Editing a helical minibinder against proteasome subunit alpha 2

The target is proteasome subunit alpha 2, part of the barrel-shaped complex that breaks down proteins in the cell. The binding site is a mostly helical surface, and the binder is a 65-residue miniprotein with two main helices.

Target sequence: MTMPYYASAEQIMRDRSELARKGIARGRSVVVLTYRDGVLFVAENPSRALHKVSELYDRLGFAAVGKYNEFENLRRAGIVHADMRGYSYDRRDVTGRSLANAYAQTLGTIFTEQPKPYEVEICVAEIGRFGSSTPAQLYRITYDGSIADEQEFVVMGGTTEPIVTAMRESYQRDLDLESAVRLAVGALQKGGPAPAGTTEAEPRTLDVSALEVAVLDSNRPRRAFKRIAGSSLEEMLPTPAATEDAPPANGDAPS

Starting binder sequence: MDDEDKELVEKFLIAKMQLKIFIDDDEDLSPEEKERLWDAIKESQKEFIDAVKRRRAEREAEEES

The predicted pose of the binder on its target:
Amino acid sequence: MTMPYYASAEQIMRDRSELARKGIARGRSVVVLTYRDGVLFVAENPSRALHKVSELYDRLGFAAVGKYNEFENLRRAGIVHADMRGYSYDRRDVTGRSLANAYAQTLGTIFTEQPKPYEVEICVAEIGRFGSSTPAQLYRITYDGSIADEQEFVVMGGTTEPIVTAMRESYQRDLDLESAVRLAVGALQKGGPAPAGTTEAEPRTLDVSALEVAVLDSNRPRRAFKRIAGSSLEEMLPTPAATEDAPPANGDAPS
Amino acid sequence: MDDEDKELVEKFLIAKMQLKIFIDDDEDLSPEEKERLWDAIKESQKEFIDAVKRRRAEREAEEES
Repeated sequence: MTMPYYASAEQIMRDRSELARKGIARGRSVVVLTYRDGVLFVAENPSRALHKVSELYDRLGFAAVGKYNEFENLRRAGIVHADMRGYSYDRRDVTGRSLANAYAQTLGTIFTEQPKPYEVEICVAEIGRFGSSTPAQLYRITYDGSIADEQEFVVMGGTTEPIVTAMRESYQRDLDLESAVRLAVGALQKGGPAPAGTTEAEPRTLDVSALEVAVLDSNRPRRAFKRIAGSSLEEMLPTPAATEDAPPANGDAPS
Repeated sequence: MDDEDKELVEKFLIAKMQLKIFIDDDEDLSPEEKERLWDAIKESQKEFIDAVKRRRAEREAEEES
């Protein structure tokens, strides 16, 4: 097929998809999973200031990968949207599905109508009301506005295949928090960069300084979102196999 | 609020999400201009919700006649 001096609609959309996928792949990864007491978020993120995981509403959480300024815009807009929806209806009408739908429509509009697509992928996580048996829900929204419902886990950003494989091999429903953290961190460690001239990642250890961890905790009666950091997180991680100096500090934005 | 009103409010809220993102992304607007535009948008939400509530009250009054 001969392309004219302007690209076909199909070629334009493929080029936009490739741009977005490459931007997401350059960054670090996030794992979001259901566990016994709610939803756990574990992100590879050496920054103390630039979060990839945050609260959206009482029982809703947000995780994102890709270009920071773009997913930060989405985070802020989602918080405002949730607040406005709660004001217009009832706080109980602010659901994970409603947020995911709003994000999907917004990302879809950006993908087709803006000069370039957003180079992001996001996850909206929801747990049921306190005392409810409603299962947790995970919504993965891709750069083009596509939504996928997930019940067990979501892996986003970077090179996901080895992380997904590790999660599939070991994931069990109703893991306790410590077991869930160890699983997610172990899986993330499989997704590191490969050495030049190889296709397999070198073994690596991620310590507290490289991790951003939070939960939506079903045992909390109202606001479920809680960060896990410092010594609390360190106690959950496996003992390092080798003695190393502290990892190099890298406080730049998540990638 | 009936189903028709809820759908209208839903569309309005999604449009406002998109507008906030487009304002935040606009490199030609100063932070002050972005704040002014967003303040105006927040005020329009109050007016919109009030109008939807008035429309519902008028329909309910007509149905009772």

The site covers the target's helical stretches from N73 to Y89 and from S98 to I110, along with nearby D93 and the loop residues Q114 and Y118. At the start, the binder's first helix runs across this surface from target Y89 to target Y118, while its second helix touches target V80, M84 and S88.

All structures and outcomes here come from computer prediction, and none has been measured in a laboratory. Each design is made from, and compared with, the best one so far, called the template. Edits always refer to binder residues.

The first design carries M17F, which is predicted to be harmful. In the template, M17 of the first helix lies among target A77, H81, A102, Y103 and T106, bridging both helical stretches. With phenylalanine there, the binder cannot be placed reliably. Methionine bends to suit its surroundings, and a rigid ring probably fits this space less well.

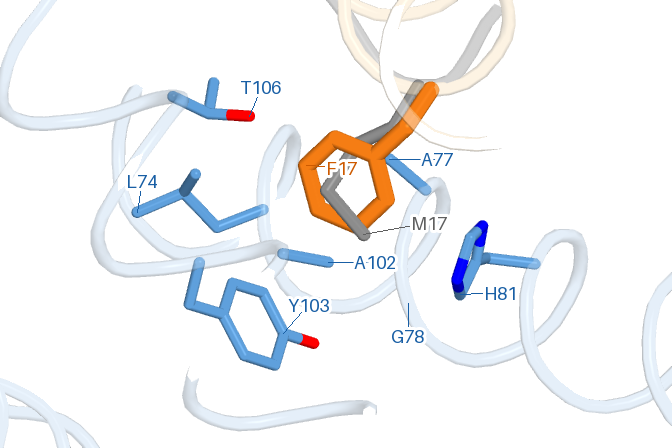
M17F is shown with the old side chain in gray, the new one in orange and target residues, including A77, H81, A102, Y103 and T106, in blue. Here and below, any dashes link polar atoms that lie close in one sampled model; the description keeps to bonds found in a majority of the models.

The next design combines I14Y/K20Y, and the pair is predicted to be very harmful. Both positions are in the first helix, where I14 rests against target A102 and Q105, and K20 lies along target R76, A77 and V80. Replacing the lysine removes a positive charge from beside R76, which might seem attractive, yet no dependable binding arrangement emerges. Either tyrosine could be too bulky, and this design cannot separate them.

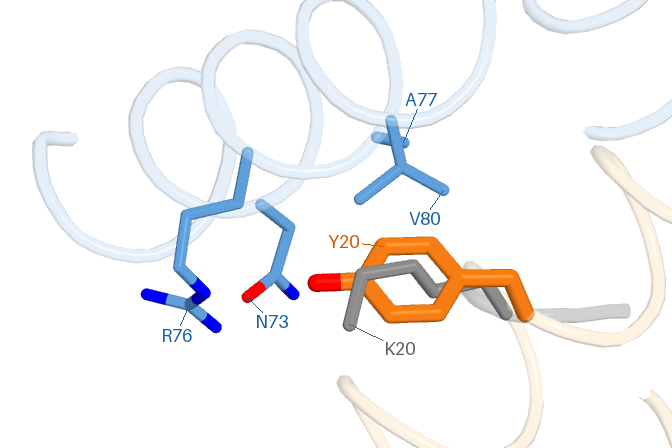
K20Y, laid onto the template's pose, appears beside target N73, R76, A77 and V80.

R55G, late in the second helix, is predicted to be helpful. Neither the arginine nor the glycine makes steady contact with the target. Earlier in that helix, however, binder K46 and I49 now touch target Y87, and D50 hydrogen-bonds to it. Binder L13 loses a backbone hydrogen bond with target H81, and W38 leaves target M84. Glycine tends to loosen a helix and may let this one settle toward Y87, though any such effect is indirect. This design becomes the template.

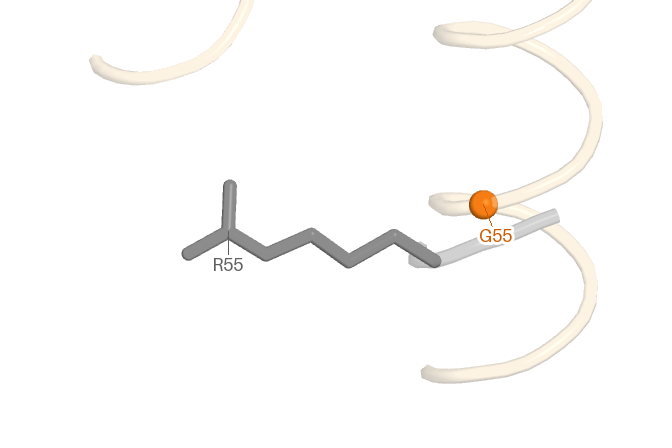
R55G is shown with no target residue close enough to be drawn.

Q18K is predicted to be harmful. Glutamine at this first-helix position lies against target T106 and T109. Lysine keeps both, reaches target Q105 and hydrogen-bonds to T109, while binder I21 picks up target L74. The contacts alone do not explain the result. One possibility is that a charge is costly to shelter among these neutral side chains.

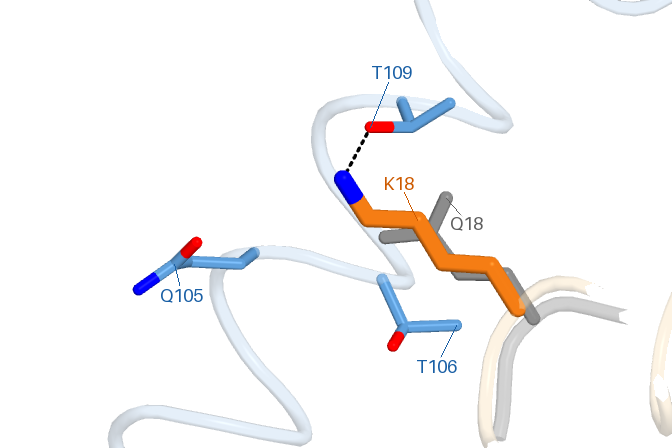
Q18K is shown next to target Q105, T106 and T109.

With I14F, the change is predicted to be very harmful. Isoleucine touches both A102 and Q105 on the target, whereas phenylalanine keeps only Q105. Binder M17 and Q18 also lose target T106, and I21 loses target N73, although E10 gains a hold on target Y89. The ring may prop the first helix away from the surface, which would also fit the earlier design containing I14Y.

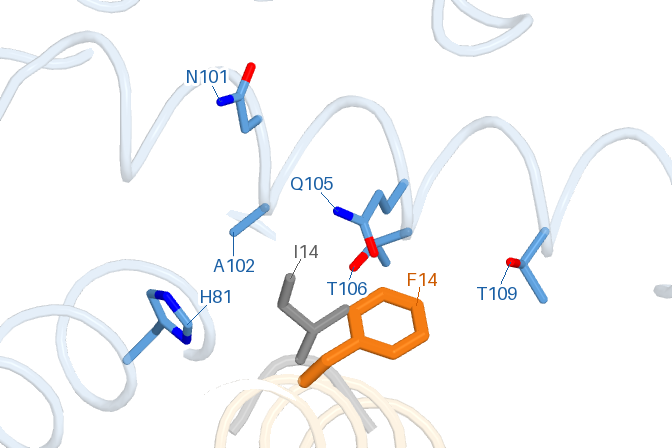
I14F is shown among target H81, N101, A102, Q105, T106 and T109.

K6W/D24Y alters both ends of the first helix and is predicted to be very harmful. In the template, K6 lies against target Y89 and shares a backbone hydrogen bond with it, while D24 touches target N73 and forms a salt bridge with R76. The variant has no trustworthy placement on the target. Crowding by either large ring is plausible, but the cause cannot be assigned to one edit.

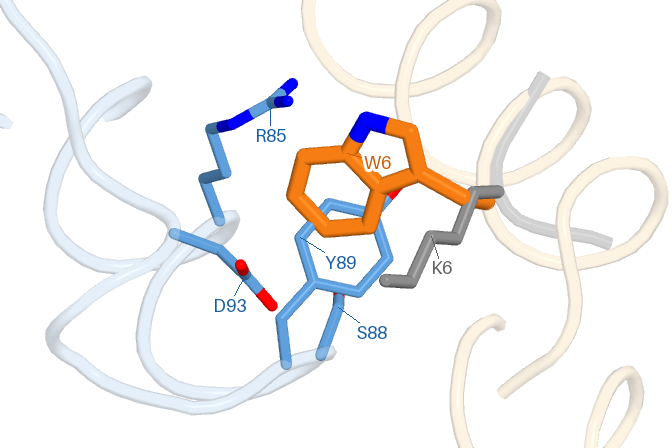
K6W, overlaid on the template's pose, appears near target R85, S88, Y89 and D93.

The single edit L13T is predicted to be very harmful. L13, midway along the first helix, nestles against target M84 and R85, whose long side chains offer nonpolar surface. With threonine, the modelled complex becomes unreliable. Threonine is shorter, more polar and less suited to a helix, so it probably cannot fill leucine's place.

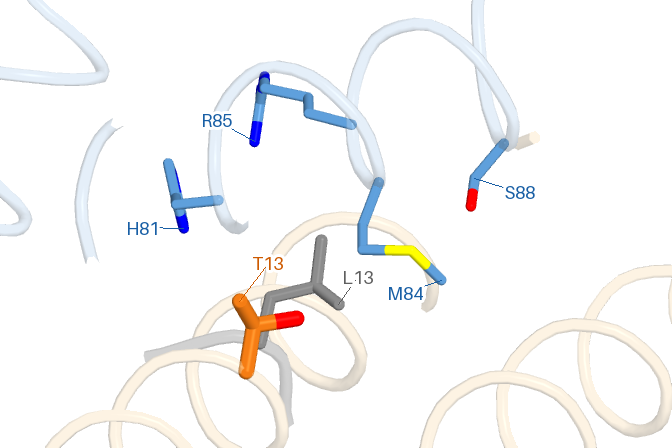
L13T is shown with target H81, M84, R85 and S88.

D25E is also predicted to be very harmful. At the end of the first helix, D25 hydrogen-bonds to target N73 and Y118 and rests against the tyrosine. Glutamate has the same charge and just one more carbon, yet leaves the binder's position uncertain. Hydrogen bonds depend on distance and angle, so the likely lesson is that reach matters here along with charge.

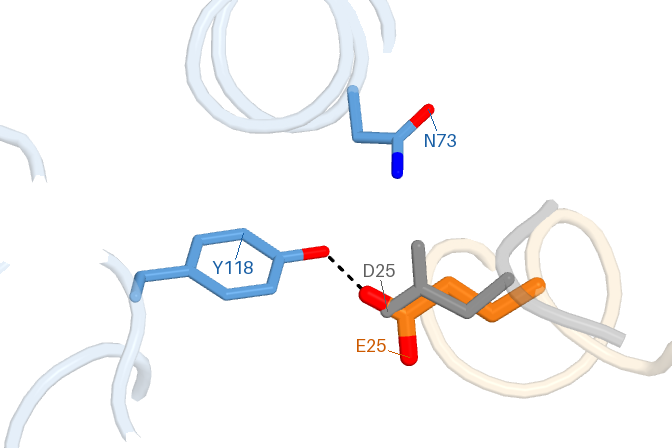
D25E is shown beside target N73 and Y118.

In the second helix, I49V is predicted to be harmful. Valine still touches target Y87 and S88, as isoleucine does, but binder K46 loses Y87 and M17 loses target T106. Having one carbon fewer may leave the fit looser, even though the residue keeps the same neighbors.

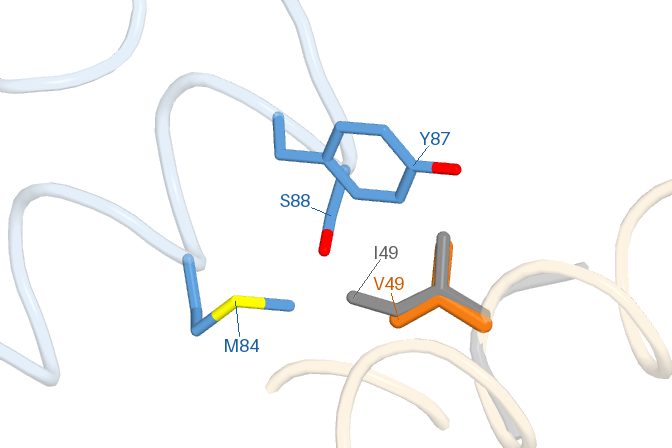
I49V is shown facing target M84, Y87 and S88.

The first-helix pair E7A/F22I is predicted to be helpful. Position 7 has no steady target contact before or after. F22 leans on target Q114, which the smaller isoleucine only grazes. Next door, binder I21 trades target A77 for the larger hydrophobic L74 and I110, and binder E35 gains a salt bridge with target R76. Removing the ring may let the helix reseat, and alanine favors helices, but neither edit can take the credit alone. Both pass into the template.

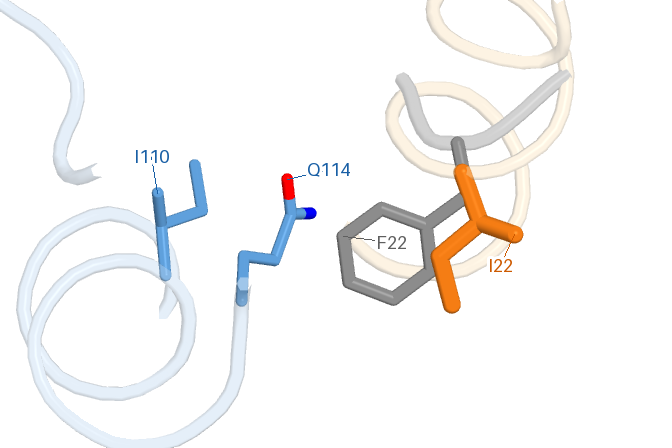
F22I is shown near target I110 and Q114.

K6L/I14F is predicted to be very harmful. The template's K6 touches target Y89 and its I14 touches target A102 and Q105, while the variant yields no credible arrangement. Since I14F alone carries a large predicted penalty on the previous template, it could account for this result, leaving the effect of leucine at position 6 unknown.

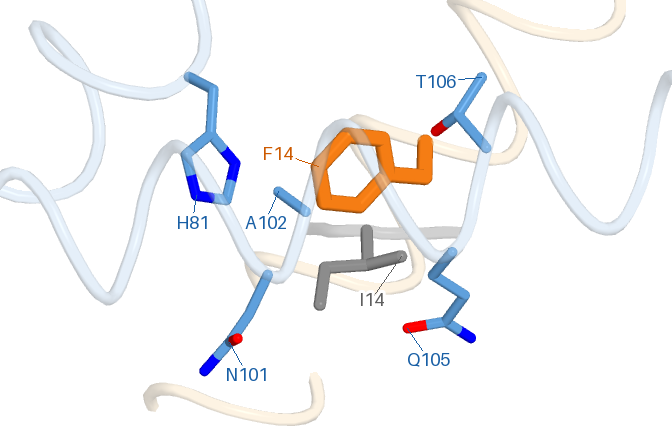
I14F is shown with target H81, N101, A102, Q105 and T106.

Two second-helix edits, K42N/I49Q, are together predicted to be very harmful. K42 lies against target M84, and the shorter asparagine makes no steady contact. Q49 exchanges isoleucine's packing against target Y87 and S88 for a hydrogen bond to S88. The E35 salt bridge to target R76 disappears too. The new polar contacts, including backbone hydrogen bonds from binder E10 and L13, apparently do not make up for these losses.

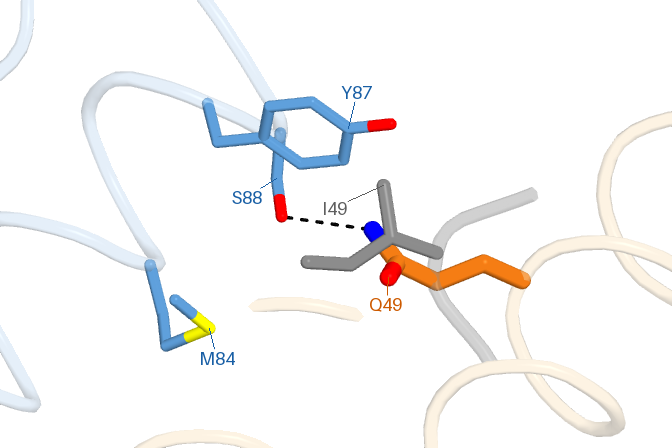
I49Q is shown beside target M84, Y87 and S88.

For V9I/K46P, the combination is predicted to be very harmful. In the first helix, V9 only brushes target S88, whereas isoleucine reaches Y89. In the second, K46 lies across target M84 and Y87, whereas proline hardly meets Y87. Farther away, binder I21 loses target I110 and Y118. Proline interrupts a helix's backbone hydrogen bonds and is the likelier cause, though the edits are not tested apart.

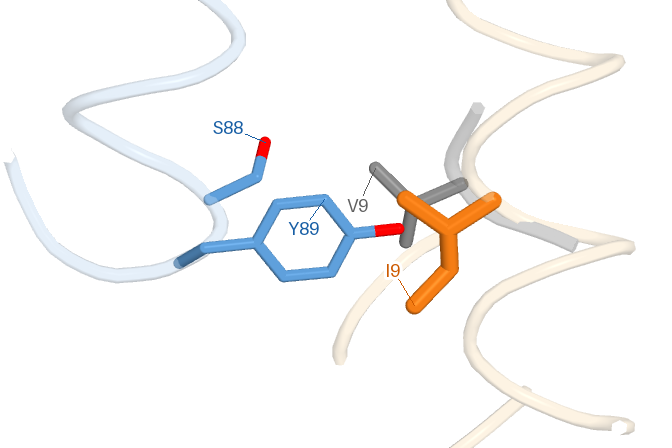
V9I is shown next to target S88 and Y89.

I49L/D50Y is predicted to be very harmful as well. Leucine keeps target S88 but loses Y87, and tyrosine gives up D50's hydrogen bond to Y87 without finding a steady partner. Binder I21 also loses target I110, and the E35 salt bridge breaks. Both edited positions let go of Y87, which suggests that this ring helps seat the second helix, although their separate shares are unknown.

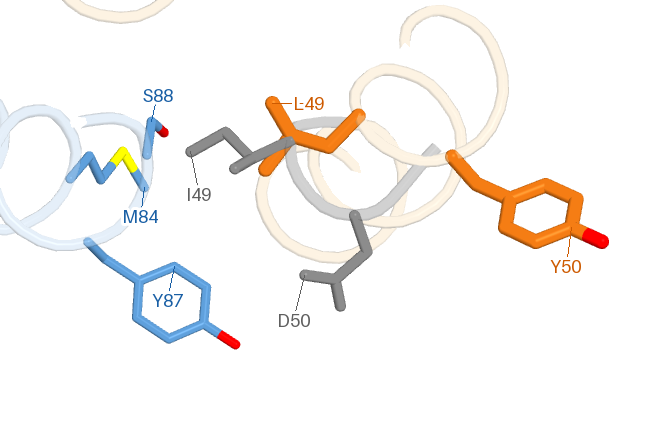
I49L/D50Y is shown facing target M84, Y87 and S88.

Back in the first helix, L13F is predicted to be very harmful. Phenylalanine retains leucine's contacts with target M84 and R85, and adds packing and a backbone hydrogen bond with H81. Elsewhere, however, binder K6 loses target Y89, Q18 loses T109 and I21 loses Y118. The larger side chain seems to gain locally while shifting the helix off its partners on either side.

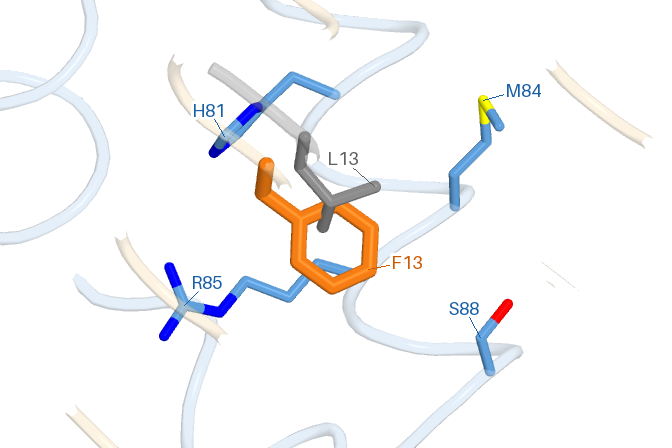
L13F is shown among target H81, M84, R85 and S88.

At the same position, L13K is predicted to be very harmful. Leucine's packing against target M84 and R85 gives way to a complex that cannot be modelled with confidence. Lysine would bring a positive charge close to R85. Taken with threonine and phenylalanine, it suggests that this spot needs both the nonpolar character and the size of leucine.

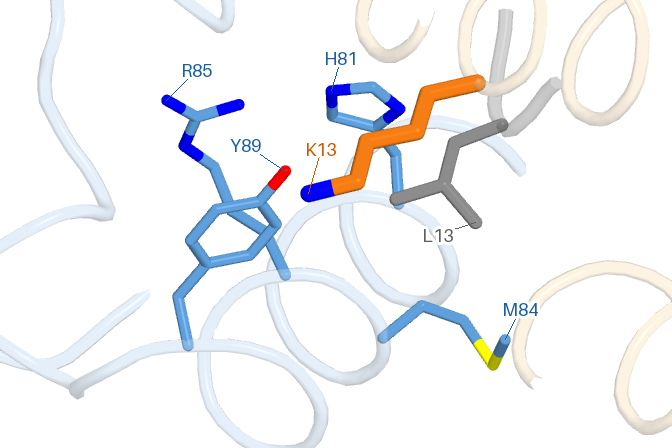
L13K is shown with target H81, M84, R85 and Y89.

I21Y/D25M is predicted to be very harmful. In the template, I21 sits among target N73, L74, I110 and Y118, and D25 hydrogen-bonds to N73 and Y118. The variant finds no convincing position. Tyrosine may overfill the space, and methionine cannot reproduce aspartate's hydrogen bonds, so either edit could be responsible.

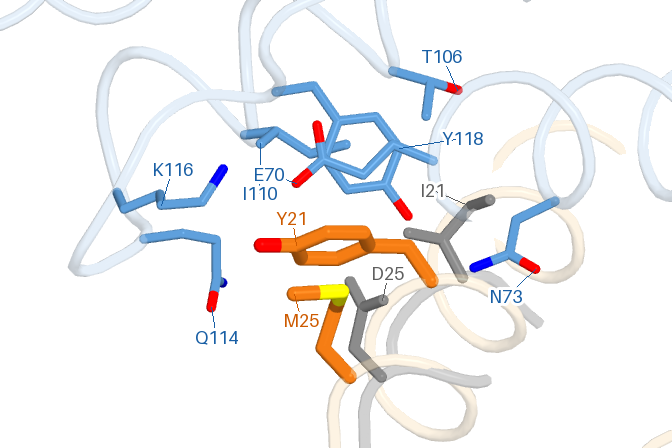
I21Y/D25M is shown with nearby target residues including N73, I110, Q114 and Y118.

D24A is predicted to be helpful. Alanine keeps the contact with target N73 but gives up aspartate's salt bridge with R76, and binder K42 takes over from W38 against target V80. R76 still has binder E35 as a partner, so the lost bridge may be dispensable. Alanine also suits a helix better than aspartate, and unlike the tyrosine in the earlier pair, it adds no bulk. The edit is kept.

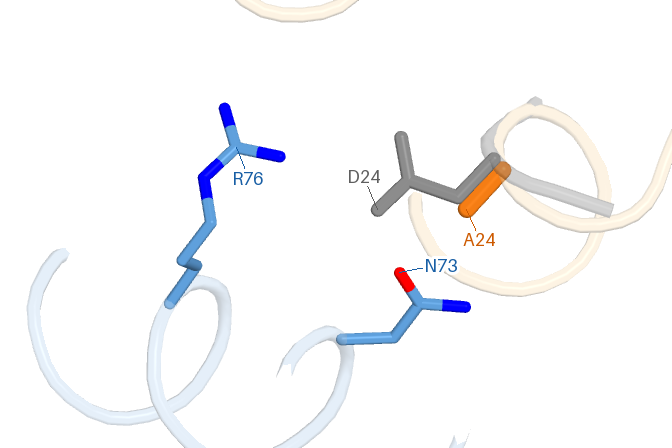
D24A is shown beside target N73 and R76.

The best design overall carries E7A/F22I/D24A/R55G. It is predicted to bind far better than the starting design, and its interface is modelled with confidence.

Final binder sequence: MDDEDKALVEKFLIAKMQLKIIIADDEDLSPEEKERLWDAIKESQKEFIDAVKRGRAEREAEEES

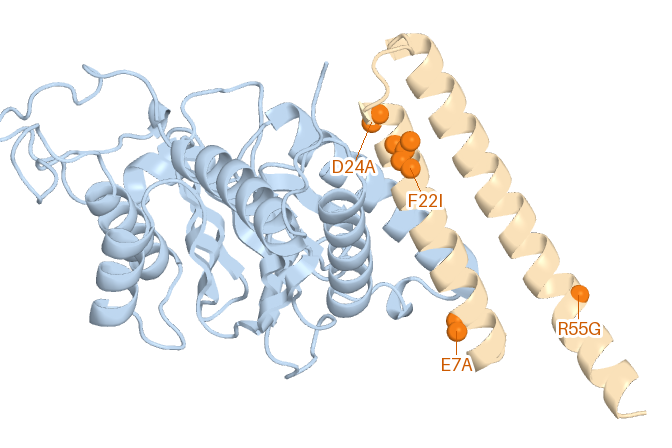
The whole final complex is shown with the target in pale blue, the binder in pale orange and the side chains that differ from the start as orange spheres.

Against this target, the predictions favor a first helix with nonpolar side chains of moderate size. These are leucine at binder position 13 against target H81, M84 and R85, isoleucine at 14 against A102 and Q105, flexible methionine at 17 against A77, A102 and Y103, and isoleucine at 21 against L74, I110 and Y118. Neutral glutamine is preferred to lysine at 18, a short aspartate at 25 hydrogen-bonds to target N73 and Y118, and alanine suffices at 24. Near the start of the helix, binder K6 and V9 meet target Y89, and E10 pairs with R85.

For the second helix, the predictions favor staying close to target M84, Y87 and S88, with isoleucine at 49, lysines at 42 and 46, and a hydrogen bond from D50 to Y87, while E35 pairs with target R76. Apart from position 49, this advice rests on combined edits and modelled contacts.

The predictions argue against aromatic rings at 13, 14 and 17, polar or charged residues at 13, a longer acid at 25, a smaller residue at 49 and, less certainly, proline within the second helix. They favor smaller side chains at the margins of the interface or away from it, with the closely fitted center left intact.